# Editing a nanobody against a Lactococcus DUF3990 protein

Our starting design was a nanobody modelled against a DUF3990 domain-containing protein from Lactococcus, with all three CDR loops touching the target.

Target: MDKELLGYHGTDQRSFDFIKRRGFRKQVSDNSFPNDLGLGAYFYTDRIKNEAKENAKKYVLRYKKSYVGKIVLEVPILVDEDKVLNFNENDTAETLEEFIRENRDSINKELEKYDSESSAFRRGNFDGIAIDLFIDYFGIAVDMIIKDTFTSFDDYQRSNFNNGREVCIKDTEVIDKKRICIVEHIY

Starting nanobody: QVQLVESGGGLVQAGGSLRLSCAASGFTISKYAMYWYRQAPGKEREWVAAISRRGIFTRYADSVKGRFTISRDNAKNTVYLQMNSLKPEDTAVYYCNVNRGRFPRPRPDYWGQGTQVTVSA

The two are predicted to dock like this:
């Protein structure tokens, strides 16, 4: 059963011009460095009304300071609910934890592929690699991962509580690129 | 339409080797784990081997470890089972299988028609 949701993505005008022609890419560098939900295209979606748009804005302001012509995109995503991996569900999160415990050597070996002094290494971390290996191990079709997360939007914010909902799109064909629009220009 | 077609079975003497193939059509195997099962006369179907989507993980039943090797070629949409050091107890119909359901939900299985492997003493 298909379900539509709206993703929010902070970027710049140059990147949006590329996205209009070619769509979203799973990776933005040659090093293929996975973030905390693995390889894919990342968006915020609402837990609370308007939260995702504001988080996308805060993210680009904090983490993409050099971008010129900063914008927030609204991105329609049409997914098959049976291809959604939702780590906010306890059974799903517990299964990942068990997988990690049972397969730590394989995960560490894959981590060594990325554990270099490459300038592209940022949020690529143990969790993202573990999630992508988890998907490989179980051999399930996953188009989208959902997880509530904490992102530091300023220098003073430290919290154990999540402040946003992230989605990682594993198959960019689920993005309706014809309906992507700018919902905020950041001056 | 999903279809799995096994081939490569036959009669072989104990100690011999066979390579089974499973050609898939109607779907792309690169998104799924793939499995081999076998069923001997008068016995229940039993799991033999599994391979993850990208082949990073392979698993084997204890009775075949060290003798059988599962592999996949996603570009050819095909899964293989290399069977070495065959024993008479390996005699069975061998089936290729894919589970297309989504974890953790119930999901349809697809099975091939099977290929006969007979190992003579």
């Amino acid at each position: 059963m298909d379900k539509e949701l709206l993703g929010y993505h902070g970027t710049d005008q140059r990147s949006f011009d590329f996205i209009k022609r070619r769509g979203f890419r799973k990776q933005v560098s040659d090093n293929s460095f996975p973030n905390d939900l693995g390889l894919g295209a990342y968006f915020y979606t609402d837990r609370i009304k308007n939260e995702a748009k504001e988080n996308a804005k805060k993210y680009v302001l904090r983490y993409k300071k050099s971008y010129v012509g900063k914008i927030v995109l609204e991105v329609p995503i049409l997914v098959d609910e049976d291809k959604v991996l939702n780590f906010n569900e306890n059974d799903t999160a517990e299964t990942l934890e068990e997988f990690i415990r049972e397969n730590r050597d394989s995960i560490n070996k894959e981590l060594e592929k990325y554990d270099s002094e490459s300038s592209a290494f940022r949020r690529g971390n143990f969790d993202g690699i573990a999630i992508d290996l988890f998907i490989d191990y179980f051999g399930i079709a996953v188009d989208m991962i959902i997880k509530d997360t904490f992102t530091s939007f300023d220098d003073y914010q430290r919290s154990n509580f999540n402040n946003g909902r992230e989605v990682c799109i594993k198959d960019t064909e689920v993005i309706d690129k014809k309906r992507i629009c700018i919902v905020e220009h950041i001056y | 339409q999903v279809q799995l077609v096994e081939s490569g079975g036959g009669l072989v003497q104990a100690g011999g080797s066979l390579r089974l193939s499973c050609a898939a059509s109607g779907f792309t195997i690169s998104k799924y784990a793939m499995y081999w099962y076998r069923q001997a006369p008068g016995k229940e179907r039993e799991w033999v081997a599994a391979i993850s989507r990208r082949g990073i993980f392979t698993r084997y039943a204890d009775s075949v470890k060290g003798r059988f090797t599962i592999s996949r070629d996603n570009a050819k949409n095909t899964v293989y089972l290399q069977m070495n050091s065959l024993k008479p107890e390996d005699t069975a119909v061998y089936y290729c299988n894919v589970n297309r359901g989504r974890f953790p939900r119930p999901r349809p299985d697809y099975w091939g028609q099977g290929t006969q492997v007979t190992v003579s003493a």

Every structure and binding effect here came from computation, not experiment. Numbering runs sequentially along each chain, without an antibody scheme.

CDR2 lay against a target helix, with Ser52, Arg53 and Arg54 all hydrogen bonding to the target's Asp136, and Ile56 and Phe57 packing alongside. CDR1's Lys31 paired with the target's Asp171, while CDR3's Phe103 rested on a largely hydrophobic patch. Each candidate was compared with the parent sequence, the best design up to that point.

## P104L and R105G

We began with P104L and R105G in CDR3, and the resulting nanobody was a tighter predicted binder than the parent sequence. Leu104 packed against the target's Asp91, where proline had made no lasting contact, while Gly105 gave up a salt bridge to Asp82. The binder's Lys31 also gained contacts with Ala141 and Asp143, so the loops may have settled differently. Neither edit could be credited alone, and both were carried forward.

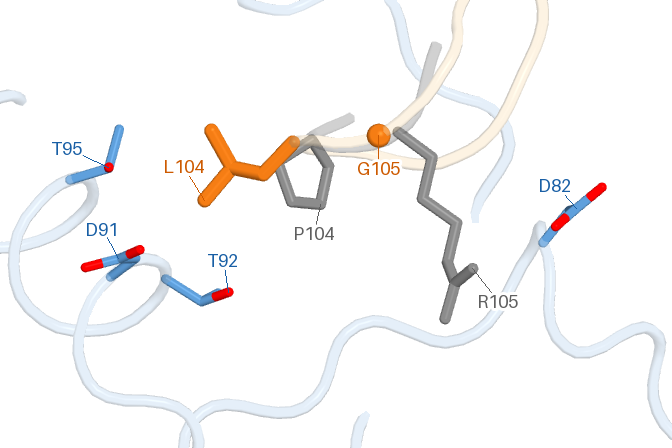
P104L and R105G near the target's Asp82, Asp91, Thr92 and Thr95, with old side chains gray, new ones orange and target residues blue. The close-ups each come from a single predicted structure, whose polar contacts are dashed; some don't hold up in repeat predictions, and the text doesn't count them.

## R102K

With R102K, predicted binding held steady. In CDR3, lysine packed against the target's Asp82 as arginine had, suggesting that either long, positive side chain suited this acidic spot. The parent sequence stayed.

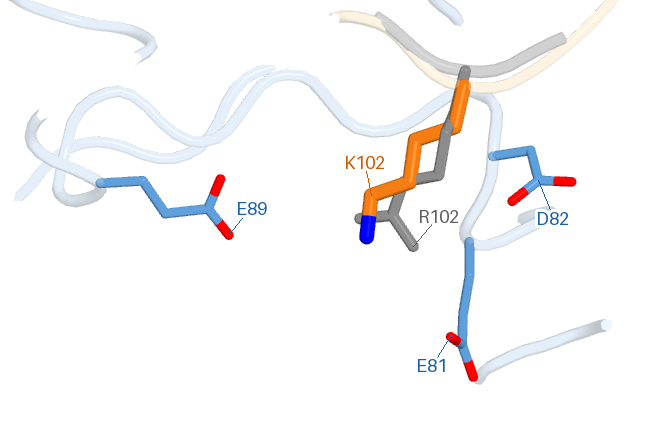
R102K beside the target's Glu81, Asp82 and Glu89.

## G55F and G101K

Following G55F and G101K, predicted binding was sharply reduced. The glycines, in CDR2 and CDR3, had only grazed the target's Asp136 and Asp82, respectively, and the candidate could not be placed reliably. Glycine permits backbone turns that other residues resist, so either edit may have distorted a loop.

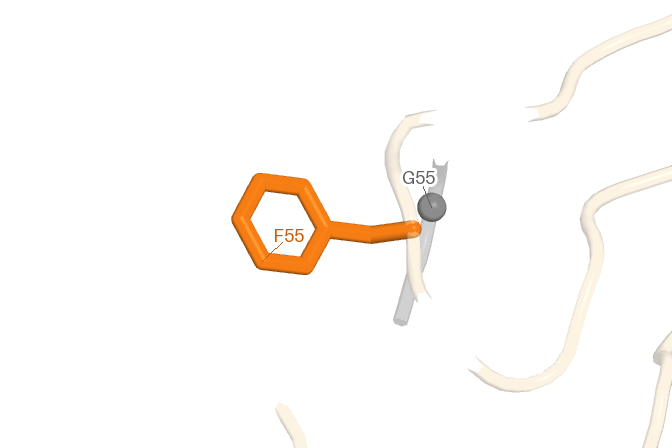
G55F laid onto the parent's pose, with no target residue near enough to draw.

## I56E, F57R and L104T

For I56E, F57R and L104T, the prediction was much worse binding. In the parent, Ile56 had packed on the target's Leu133 and Asp136, Phe57 on Phe99, Ser106 and Tyr137, and Leu104 on Asp91. No trustworthy pose emerged. Placing charges on a largely hydrophobic face, one beside Asp136 and sharing its sign, was a plausible cause.

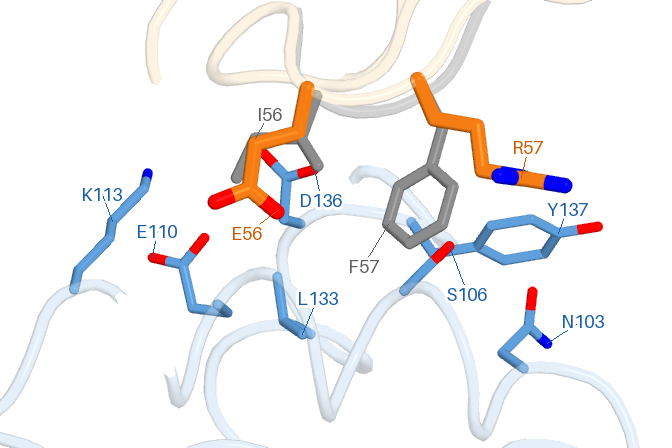
I56E and F57R laid onto the parent's pose, near the target's Ser106, Leu133, Asp136 and Tyr137.

## R53G, R102K and L104G

Together, R53G, R102K and L104G shifted predicted binding unfavorably. Arg53 in CDR2 had packed against the target's Ile135, Asp136, Gly139 and Ile140 and hydrogen bonded to Ile140's backbone; glycine kept only a backbone bond to Asp136. Gly104 lost Asp91, and the binder's Lys31 lost Ala141 and Asp143. These losses apparently outweighed Lys102's new salt bridge to Asp82.

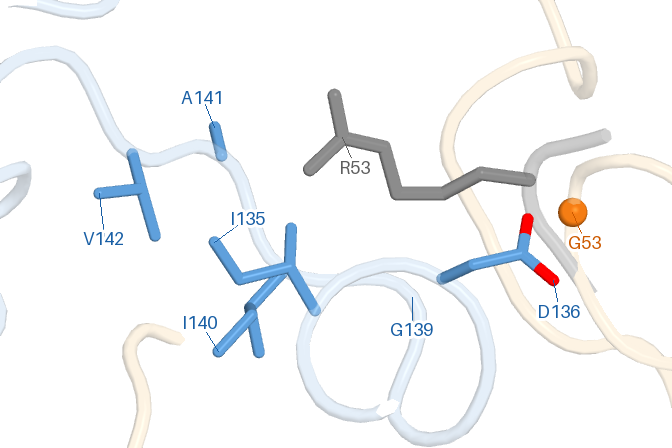
R53G beside the target's Ile135, Asp136, Gly139 and Ile140.

## I56N

Next came I56N, which gave a looser predicted binder than the parent sequence. Asparagine added a hydrogen bond to the target's Asp136 but no longer packed on Leu133. This single edit suggested that hydrophobic cover at this CDR2 position was worth more than another polar bond.

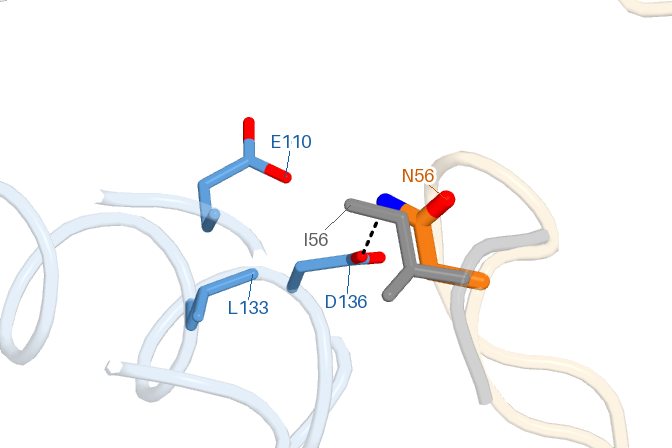
I56N near the target's Glu110, Leu133 and Asp136.

## R53P

With R53P, predicted binding deteriorated severely. Proline still touched the target's Asp136 and Gly139, but lost the packing on Ile135 and Ile140 and all of Arg53's hydrogen bonds. Proline has neither a backbone NH to donate nor arginine's reach, which probably explained the cost.

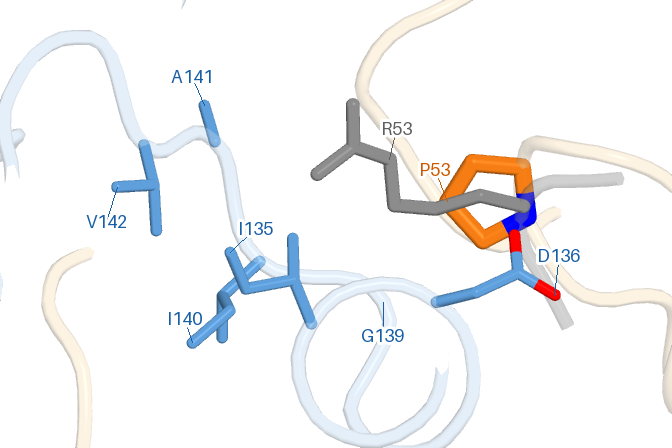
R53P beside the target's Ile135, Asp136, Gly139 and Ile140.

## K31R

Following K31R in CDR1, predicted binding was enhanced. Arginine kept the packing on the target's Ala141 and the salt bridge to Asp143, and gained a hydrogen bond to Val142's backbone. It lost the Asp171 salt bridge and a backbone bond to Ala141, and came near the positive Lys83. Its broad guanidinium group, with several hydrogen bond donors, may have suited this loop well enough to compensate. The edit joined the parent sequence.

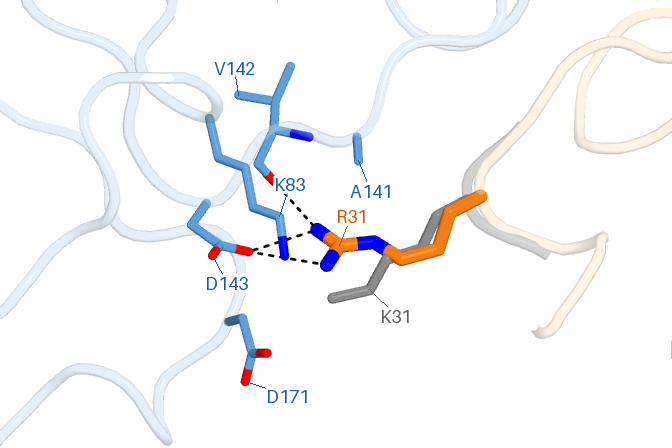
K31R among the target's Lys83, Ala141, Val142, Asp143 and Asp171.

## R31S and R54N

For R31S and R54N, the computed verdict was weaker binding. Ser31 stayed against the target's Ala141 but lost Val142 and Asp143. Asn54 hydrogen bonded to Asp136 without arginine's salt bridge. Both edits removed a positive charge facing an aspartate, and either could have been responsible.

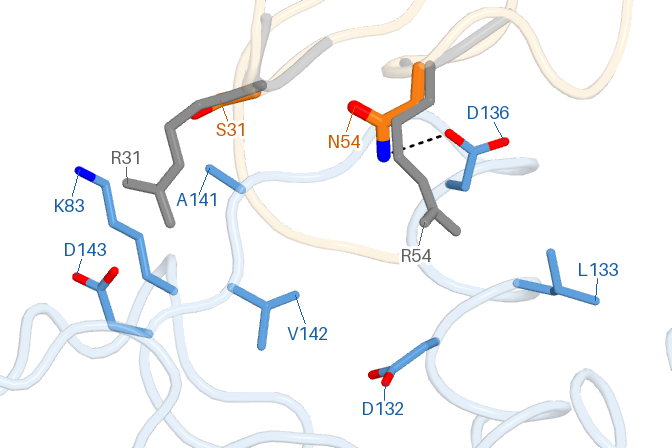
R31S and R54N with the target's Asp136, Ala141, Val142 and Asp143.

## G55N and F57L

Placed in the parent sequence, G55N and F57L pushed predicted binding far down. Gly55 had only brushed the target's Asp136, whereas Phe57 had spanned Phe99, Asn103, Ser106, Leu133 and Tyr137. With no dependable pose, we could only infer that a smaller side chain, an altered CDR2 turn, or both were to blame.

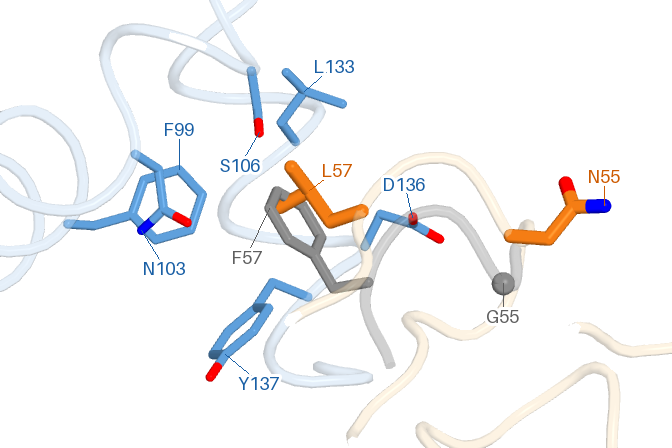
G55N and F57L laid onto the parent's pose, near the target's Phe99, Leu133, Asp136 and Tyr137.

## R31L, S52A and L104F

The candidate carrying R31L, S52A and L104F was a much looser predicted binder. Its position on the target was uncertain. Leu31 could not replace the salt bridge to the target's Asp143, Ala52 lacked the hydroxyl that had bonded to Asp136, and Phe104 added bulk near Asp91. Their separate effects remained unknown.

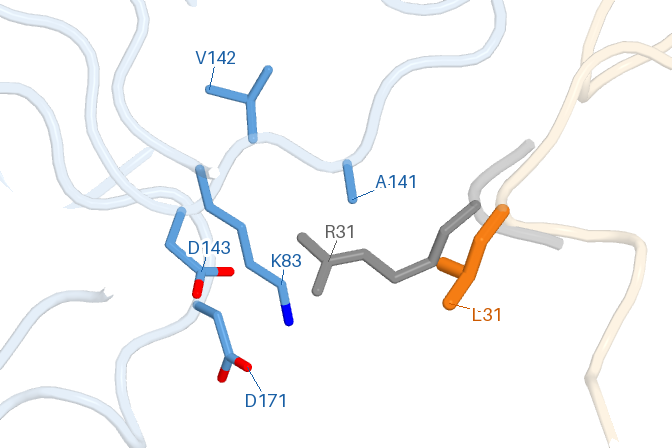
R31L laid onto the parent's pose, near the target's Lys83, Ala141, Val142 and Asp143.

## R100I, G105R and D109S

With R100I, G105R and D109S, predicted binding improved. None of these CDR3 positions touched the target consistently before or after, and the binder's Arg107 even lost a hydrogen bond to the target's Gly139 backbone. The contacts did not explain the gain, but all three edits were carried forward.

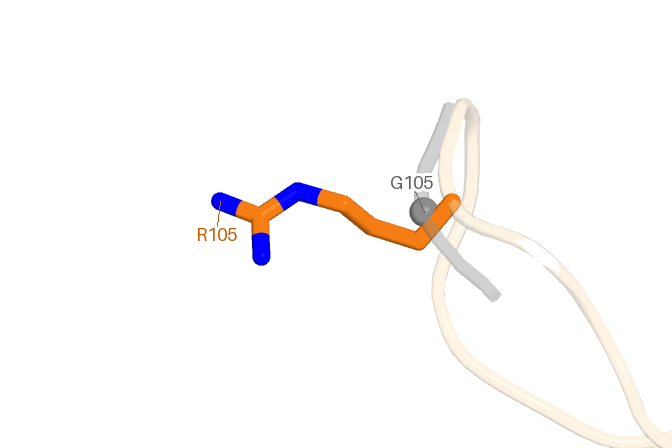
G105R, with no target residue near enough to draw.

## T58I, N99L and R102K

Following T58I, N99L and R102K, predicted binding was strengthened. Positions 58 in CDR2 and 99 in CDR3 made no lasting target contact in either form. Lys102 kept the packing on the target's Asp82 and exchanged arginine's salt bridge to Glu89 for a hydrogen bond to Glu81's backbone. Since R102K alone had been neutral earlier, the other edits may have helped indirectly. This candidate became the parent sequence.

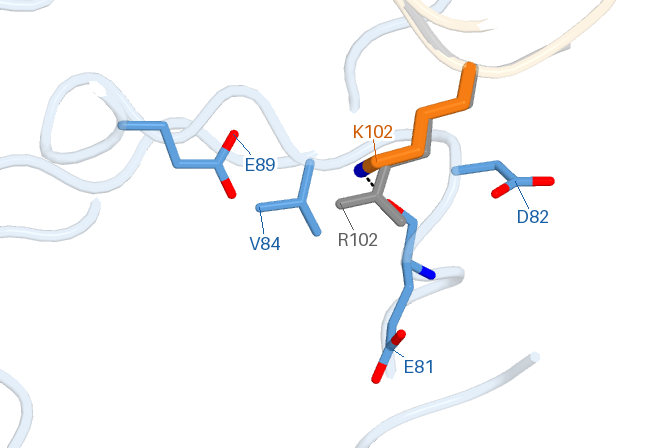
R102K near the target's Glu81, Asp82, Val84 and Glu89.

## R53K and F57L

For R53K and F57L, the prediction was far weaker binding. Lys53 preserved arginine's hydrogen bonds, losing only the packing on the target's Gly139. Leu57 still met Leu133 and Tyr137 but no longer reached Phe99 or Ser106. That pointed toward the missing aromatic ring, although F57L was never tested alone.

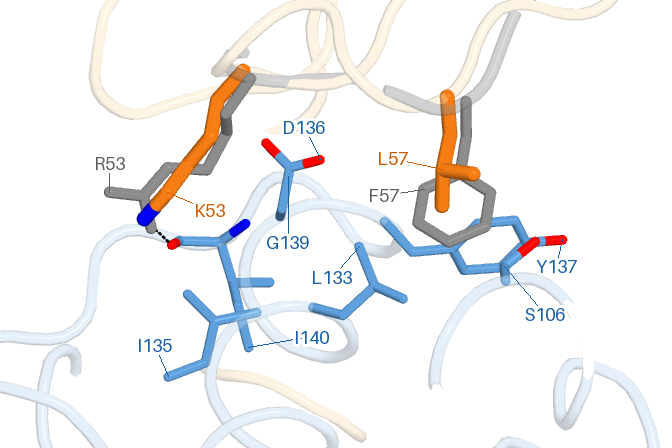
R53K and F57L with the target's Ser106, Leu133, Asp136, Tyr137 and Ile140.

## R54W, I56A and K102R

Together, R54W, I56A and K102R shifted predicted binding strongly for the worse. Trp54 packed on the target's Asp132, Ile135 and Asp136 but gave up the salt bridge to Asp136. Ala56 scarcely reached Leu133 or Asp136, and Arg102 lost the bond to Glu81. The CDR2 losses seemed the likelier cause, echoing the candidates with R54N and I56N.

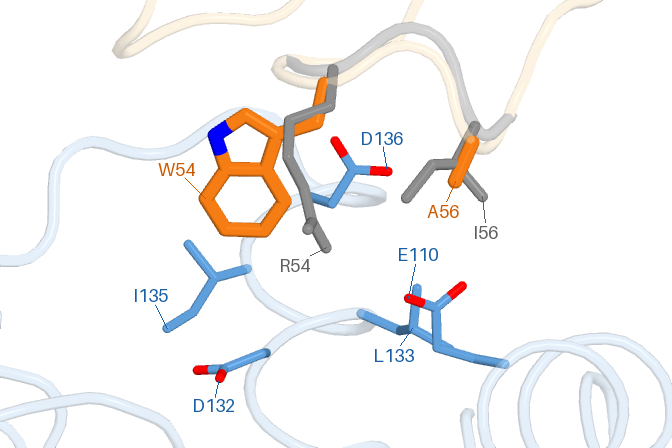
R54W and I56A near the target's Asp132, Leu133, Ile135 and Asp136.

## The design and its target

The best design carried K31R, T58I, N99L, R100I, R102K, P104L and D109S, with position 105 back to arginine. It was predicted to bind far better than the start, with a confidently modelled interface.

Final nanobody: QVQLVESGGGLVQAGGSLRLSCAASGFTISRYAMYWYRQAPGKEREWVAAISRRGIFIRYADSVKGRFTISRDNAKNTVYLQMNSLKPEDTAVYYCNVLIGKFLRPRPSYWGQGTQVTVSA

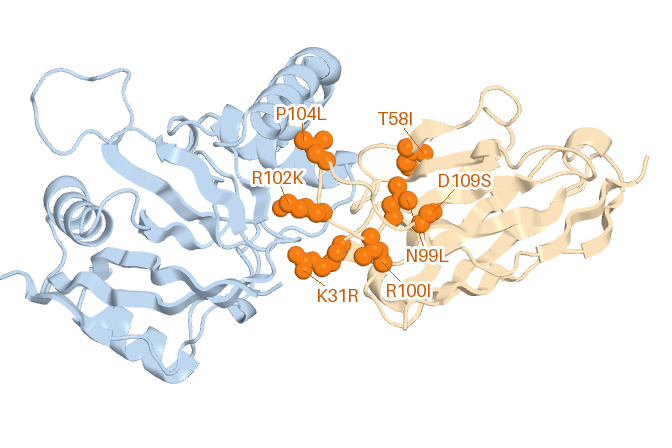
The final complex, with the target pale blue, the binder pale orange and side chains differing from the start as orange spheres.

The predictions favored a CDR2 built around the target's Asp136: a hydroxyl at binder position 52, arginine at 53 reaching to Ile140, and a positive charge at 54. Beside these, they favored hydrophobic Ile56 against Leu133 and aromatic Phe57 spanning Phe99 and Tyr137. In CDR1, arginine at 31 suited the target's Val142 backbone and Asp143.

In CDR3, the favored design had a positive side chain at 102 by the target's Asp82 and leucine at 104 against Asp91. Phe103 covered Leu85, Thr95, Phe134, Phe138 and Ile140, though it was never varied.

The predictions argued most directly against proline at binder position 53 and a polar residue at 56. Evidence from combined edits also discouraged shrinking or charging 56 and 57, removing the positive charges at 31 and 54, and replacing the glycines at 55 and 101.